Engineer: The target is the DUF1127 domain-containing protein from Harenicola maris, possibly one domain of it: MANAFALDRIAPGYTDKFQRAFARYQANRELKKAYRATLNELQELSNRELSDLGMHRSNLRSIAYQAVYHAG

The starting nanobody is: QVQLQESGGGLVQAGGSLRLSCAASGSTLSRGRSGWYRQAPGKQREFVAISLKFINLPAGSVKGRFTISRDNAKNTVYLQMNSLEPEDTAVYYCNVNINGQSYWGQGTQVTVSA

Co-folded model of the target and the binder:
């Protein structure tokens, strides 16, 4: 396991690369939590509520995924 | 005891916009899910939009025209209604579900003239 100070002296910016990779990992972890929470909430809706939203239970995973990972 | 108060309804010309508000007291909206329903005379109450923890969803009939949002600091949920049509004329109700308990406001009238 590399020492962060030693790596910076040998390969400048090495600590920054680790920091960016860890931030990306944490962001992906938060997206997965949001996806599972969203899917759970959609699964708790009644068939009538889903129909009013134009949804079917077979589509809920895709809908939750698009909503969380392609938010915008 | 959770209480909901809707406001912002009124008379508007077709193509116009309104913003409905639903102020909550007795609990925080962040603890549950919020939604808007509407009921026109002689029709069943229908779902308009729902705000979940991470996502907001309009009903298909109003997608692209209506947007639900929350302001947790004001403990208020909103319905922004754009490109209004006479068919949107109804009483609009706020609904909140917290810990399996469903709460309803008194409703606010929206009338869209041709």
């Amino acid at each position: 396991m590399a020492n962060a100070f030693a790596l910076d002296r040998i390969a400048p910016g090495y600590t920054d690369k680790f920091q960016r990779a860890f931030a990306r990992y944490q962001a992906n972890r938060e997206l997965k939590k949001a996806y599972r929470a969203t899917l759970n909430e959609l699964q708790e809706l009644s068939n009538r509520e889903l129909s009013d939203l134009g949804m079917h239970r077979s589509n809920l995973r895709s809908i939750a995924y698009q909503a969380v990972y392609h938010a915008g | 005891q959770v209480q909901l108060q809707e406001s912002g309804g009124g008379l508007v010309q077709a193509g116009g916009s309104l913003r409905l508000s639903c102020a909550a007291s007795g609990s925080t909206l962040s603890r549950g899910r919020s939604g808007w329903y509407r009921q026109a005379p002689g029709k069943q109450r229908e779902f308009v939009a729902i705000s979940l923890k991470f996502i907001n969803l309009p009903a298909g009939s109003v997608k692209g025209r209506f947007t639900i949002s929350r302001d947790n600091a004001k403990n208020t949920v909103y319905l922004q209604m754009n490109s209004l049509e006479p068919e949107d004329t109804a009483v609009y109700y706020c609904n909140v579900n917290i810990n399996g308990q469903s709460y309803w406001g008194q409703g606010t009238q929206v009338t869209v003239s041709a």

Analyst: Every structure and effect on binding here is a computed prediction, not a measurement.

Engineer: In the first round, do Phe54 to Leu and Ile55 to Tyr, in the binder's CDR2, leave binding intact?

Analyst: No, they impair predicted binding. Phe54 originally rests on target Ala34 and Ala37, and Ile55 on target Thr38 and Ala67. The variant cannot be placed reliably, so a poorer fit against these small side chains is only an inference.

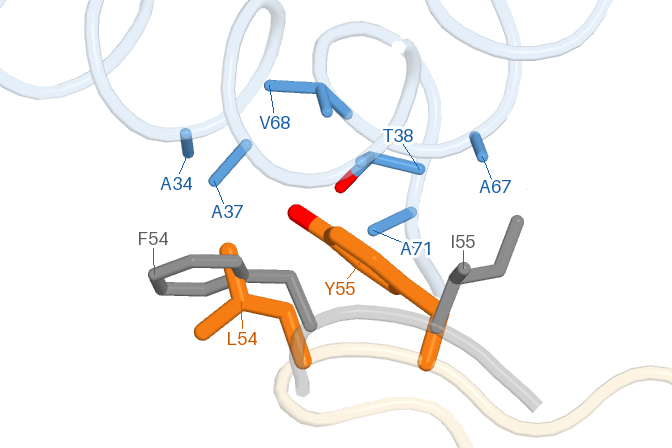
Phe54 to Leu and Ile55 to Tyr near target Ala34 and Ala67, with old side chains gray, new ones orange and target residues blue. These views use one predicted model apiece and draw its polar contacts as dashes; the text follows the consensus of the predictions, so the two can differ.

Engineer: Do Ile55 to Thr and Ala59 to Leu, in CDR2, make the binder less effective?

Analyst: No, it is predicted to be about equally effective. The pose shifts, and the smaller Thr55 only grazes target Thr38 and Ala67, while Leu59 reaches target Met55, perhaps compensating. The starting design remains the current lead.

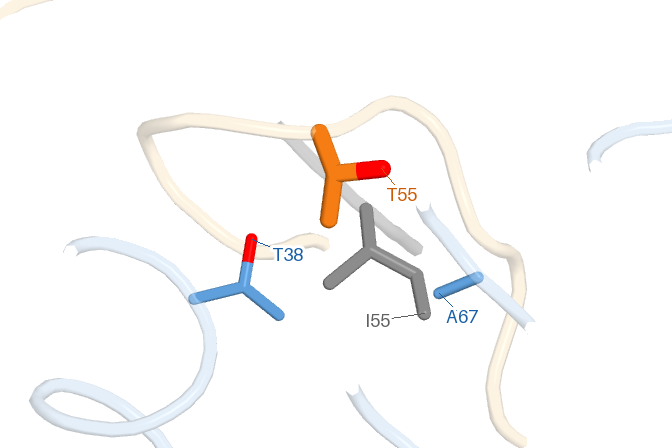
Ile55 to Thr beside target Thr38 and Ala67.

Engineer: Would Gly32 to Ala in CDR1, with Lys53 to Arg and Phe54 to Tyr in CDR2, hurt the binder's grip?

Analyst: No, predicted binding holds steady, and none is kept. Position 32 still lacks a stable contact, and ring 54 still covers target Ala34 and Ala37. Position 53 hydrogen-bonds to target Glu41 through its backbone, which either residue can supply.

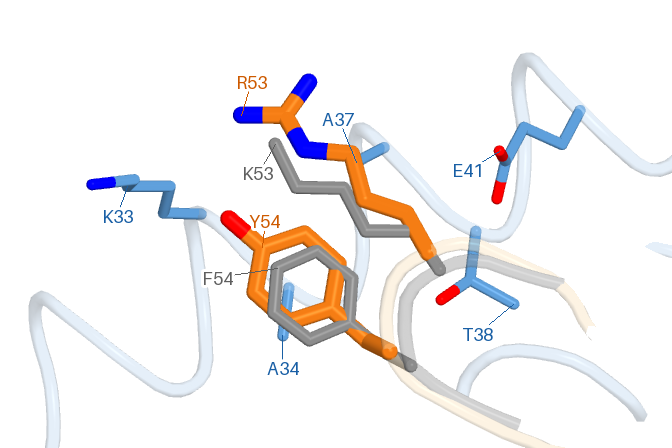
Lys53 to Arg and Phe54 to Tyr near target Ala34, Ala37 and Glu41.

Engineer: Will the target be bound less tightly after Phe54 to Gly and Ile55 to Leu, plus Ile98 to Glu and Ser102 to Asn in CDR3?

Analyst: Yes, less tightly in the prediction, with no dependable pose. Neither CDR3 position has a steady contact beforehand, so losing ring 54 is a plausible but unproven cause.

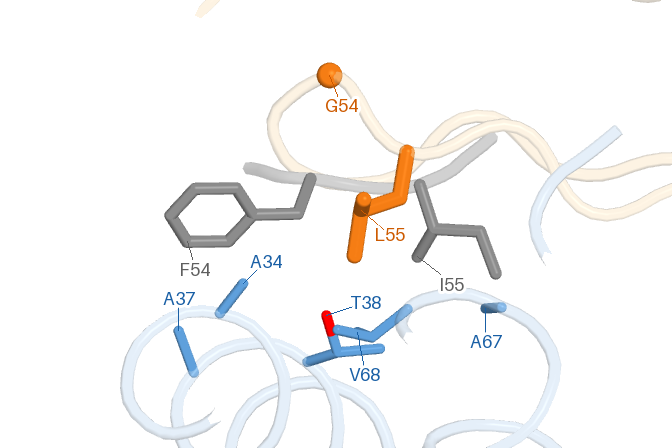
Phe54 to Gly and Ile55 to Leu near target Ala34, Thr38 and Ala67.

Engineer: Does binding survive Arg33 to Ile in CDR1, with Leu57 to Trp and Ala59 to Leu in CDR2?

Analyst: No, predicted binding falls sharply, and the pose is uncertain. In the current lead, Arg33 touches target Leu45, and Leu57 lies against target Leu53 and Met55. Tryptophan may be too bulky there, though nothing isolates it.

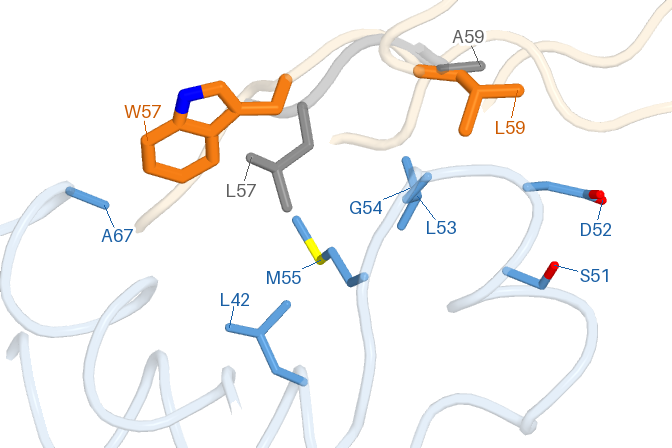
Leu57 to Trp and Ala59 to Leu, overlaid on the earlier pose, near target Leu53 and Met55.

Engineer: Do Leu52 to Asp and Ile55 to Met, in CDR2, render the binder less effective?

Analyst: Yes, it is predicted to be less effective, with no reliable placement. Leu52 normally sits against target Glu41 and Leu42, so aspartate would probably put a negative charge beside both an acid and a nonpolar side chain.

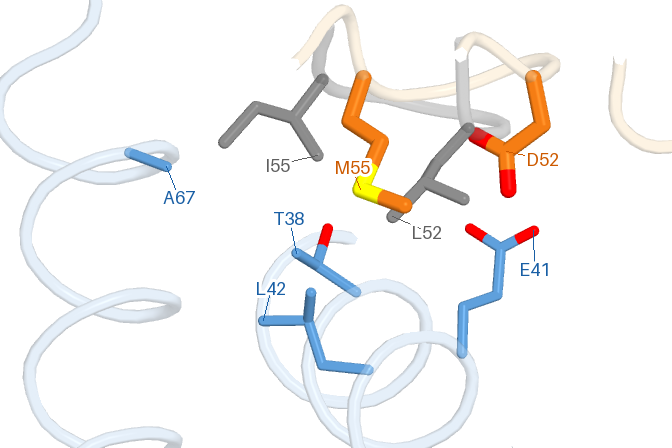
Leu52 to Asp and Ile55 to Met, overlaid on the earlier pose, near target Glu41, Leu42 and Ala67.

Engineer: Would Arg33 to His, Phe54 to Tyr and Leu57 to Phe weaken the binder's grip?

Analyst: No, the predicted grip improves greatly, making this the current lead. Where Leu57 meets target Leu53 and Met55, Phe57 spans target Thr38, Leu42, Met55, Ile63 and Ala67. Binder Ile55 also gains target Val68. His33 makes only glancing contact and Tyr54 keeps the same partners, so Phe57 filling a largely nonpolar pocket is the likeliest explanation, although the mutations come together.

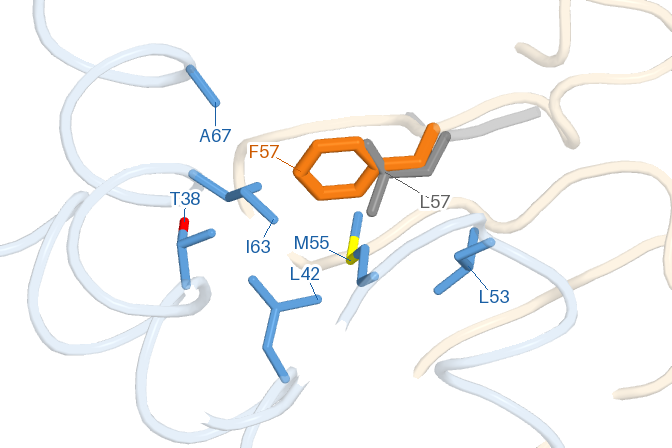
Leu57 to Phe among target Thr38, Leu42, Met55, Ile63 and Ala67.

Engineer: Will the target be held less tightly after binder Leu52 to Tyr and Ile55 to Leu?

Analyst: Yes, far less tightly as modelled. No trustworthy pose emerges, but tyrosine may crowd the spot against target Glu41 and Leu42 where leucine fits.

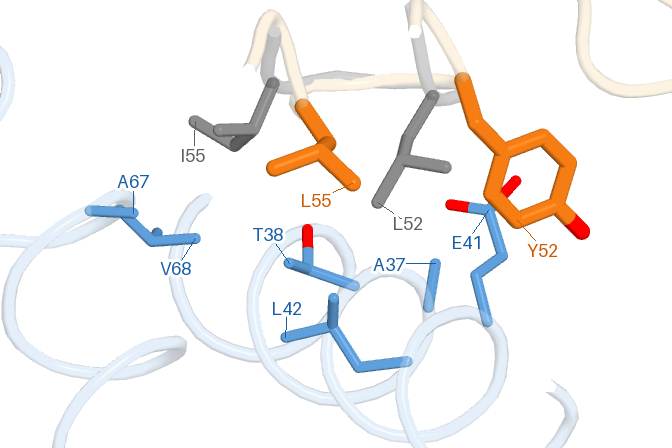
Leu52 to Tyr and Ile55 to Leu, overlaid on the earlier pose, near target Glu41, Leu42 and Val68.

Engineer: Do the binder's His33 to Arg and, in CDR3, Asn97 to Arg leave binding intact?

Analyst: Yes, and predicted binding improves, so both are kept. Binder framework residue Phe47 gains contact with target Glu49 and a backbone hydrogen bond to target Asp52. Arg33, like histidine, only brushes the target, and position 97 still has no steady partner. Their positive charge may suit the target's nearby glutamates.

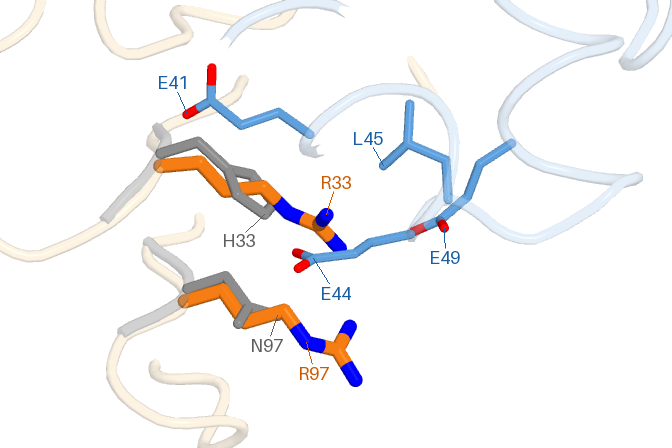
His33 to Arg and Asn97 to Arg near target Glu41, Glu44 and Glu49.

Engineer: Is the binder less effective with Ile55 to Leu and Phe57 to Asn?

Analyst: Yes, predicted binding is weaker. The small, polar Asn57 keeps target Met55 and hydrogen-bonds to the backbone of target Leu53, while Leu55 takes over target Leu42 and Ile63 from the ring. Binder Lys53 loses its bond to target Glu41, and a new salt bridge from Arg97 to target Glu44 apparently fails to compensate.

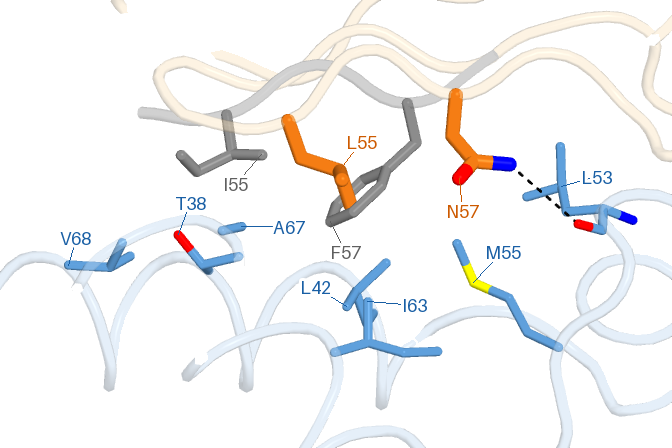
Ile55 to Leu and Phe57 to Asn near target Leu42, Leu53 and Ile63.

Engineer: Would Ile50 to Met in CDR2, with Arg97 to Met, hurt the binder's grip?

Analyst: Yes, it is expected to weaken greatly. Met50 keeps isoleucine's partners, target Leu45 and Leu53, but binder Phe47 loses target Glu49 and its bond to target Asp52. Met97 merely skims target Glu49, and removing a positive charge near this acidic surface may contribute.

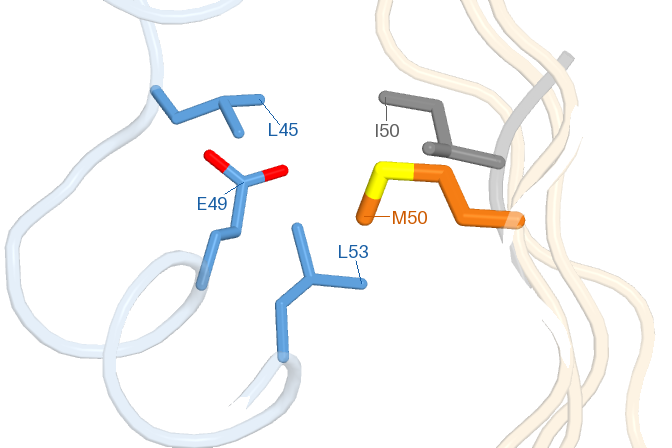
Ile50 to Met beside target Leu45, Glu49 and Leu53.

Engineer: Will binding loosen after Lys53 to Glu, Ile55 to Leu and Pro58 to Tyr, all in CDR2?

Analyst: No, it is predicted to be about as tight, and the current lead stays. Glu53 keeps the backbone bond to target Glu41 despite their like charges. Leu55 retains isoleucine's partners, and Tyr58, like proline, hardly reaches target Leu53.

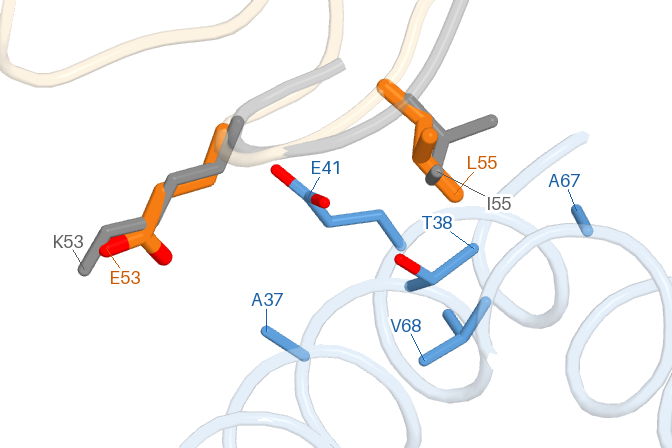
Lys53 to Glu and Ile55 to Leu near target Thr38, Glu41 and Ala67.

Engineer: Do the binder's Ile50 to Leu and Leu52 to Ile preserve binding?

Analyst: No, they severely impair predicted binding. Position 50 loses target Leu45, and although Ile52 adds target Thr38, neighbouring Lys53 loses its backbone bond. These mutations change only branching, which suggests that shape matters here as well as hydrophobicity.

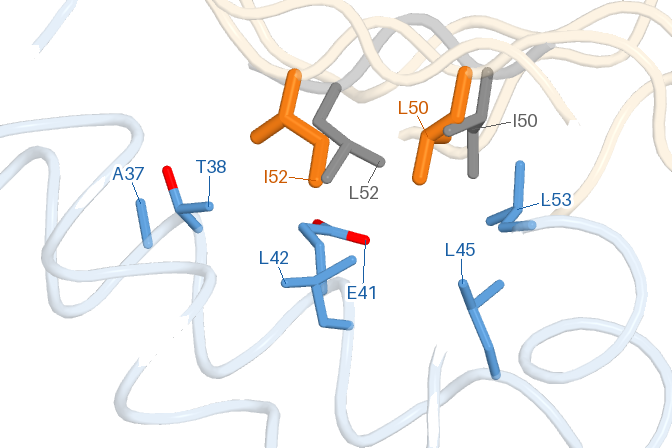
Ile50 to Leu and Leu52 to Ile near target Thr38, Leu42 and Leu45.

Engineer: Do Lys53 to Phe, Tyr54 to Phe and Phe57 to Asn make the binder less effective?

Analyst: Yes, much less effective in the prediction. Phe53 trades the backbone bond for contact with target Ala37 and Thr38, and ring 54 moves to target Ala67, Val68 and Ala71. Asn57 gives up the pocket contacts, which this rearrangement seemingly cannot replace.

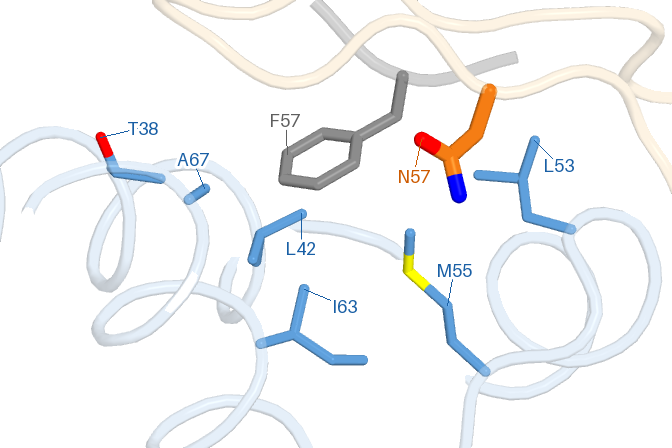
Phe57 to Asn near target Leu42, Met55 and Ile63.

Engineer: Would Leu52 to Tyr with Tyr54 to Phe hurt the binder's hold?

Analyst: Yes, the modelled hold is far weaker. Tyr52 leaves target Leu42 for Ala37 and Thr38, Phe54 exchanges target Ala37 for Val68, and binder Lys53 loses its backbone bond. A ring at 52 may push the loop out of place.

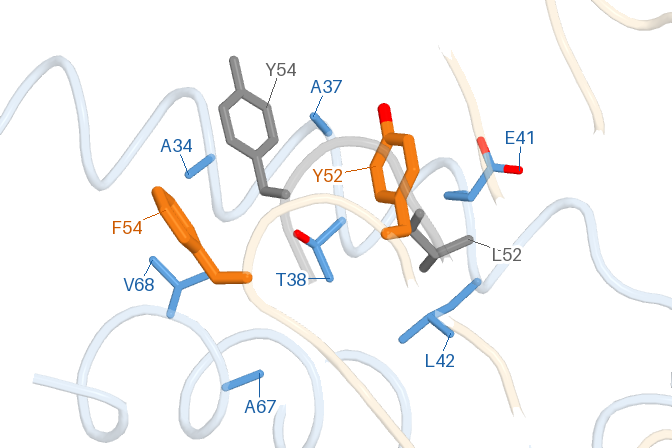
Leu52 to Tyr and Tyr54 to Phe near target Ala37, Leu42 and Val68.

Engineer: Will the target be bound less tightly after Leu29 to Ile in CDR1, with Ile55 to Leu, Phe57 to Asn and Pro58 to Tyr?

Analyst: No, it is predicted to be bound more tightly, and all are kept. Leu55 covers target Leu42, Ile63 and Ala67 in the ring's place, Asn57 makes only light contact, and Arg33 gains a salt bridge and hydrogen bond with target Glu41. Binder Lys53 loses its bond.

The mutations at 55 and 57 fare worse as a pair, so Ile29, Tyr58 or both appear to make the difference. The contacts do not explain how, since Ile29 has no steady partner and Tyr58 only grazes target Leu53.

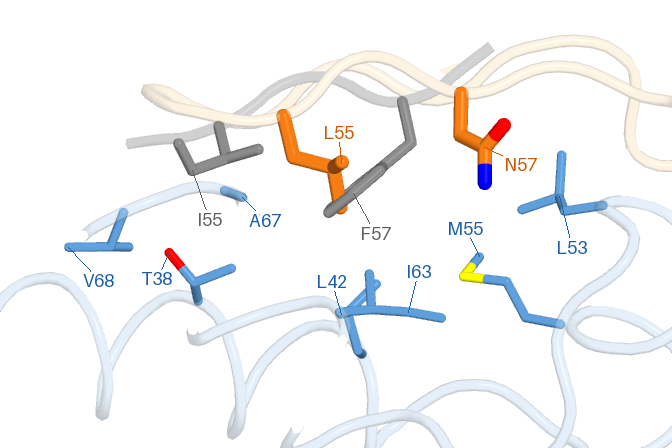
Ile55 to Leu and Phe57 to Asn near target Leu42, Ile63 and Ala67.

Engineer: Which design is best overall?

Analyst: That one, predicted to bind far better than the start, with Ile29, Tyr54, Leu55, Asn57, Tyr58 and Arg97 as its changes: QVQLQESGGGLVQAGGSLRLSCAASGSTISRGRSGWYRQAPGKQREFVAISLKYLNNYAGSVKGRFTISRDNAKNTVYLQMNSLEPEDTAVYYCNVRINGQSYWGQGTQVTVSA

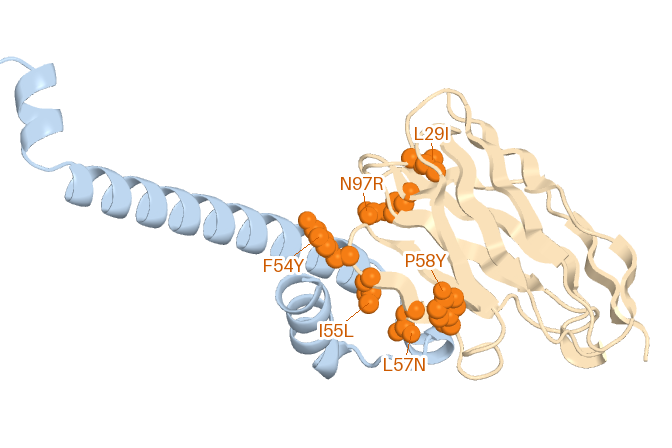
The final complex, with the target pale blue, the binder pale orange and side chains differing from the start as orange spheres.

Engineer: What does this target want from a binder?

Analyst: The predictions favor a nonpolar side chain against target Leu42, Ile63 and Ala67, supplied by binder Phe57 or, with suitable accompanying mutations, Leu55. They favor keeping binder Ile50, Leu52 and a ring at 54 against the target's helices, with arginines at 33 and 97 facing target Glu41 and Glu44. Framework residues Tyr37, Gln44, Arg45 and Phe47 add hydrogen bonds to target Arg48, Glu49 and Asp52.

They disfavor charge, a ring or altered branching at binder position 52, replacing Ile50, and removing ring 54, although each warning comes from combined mutations.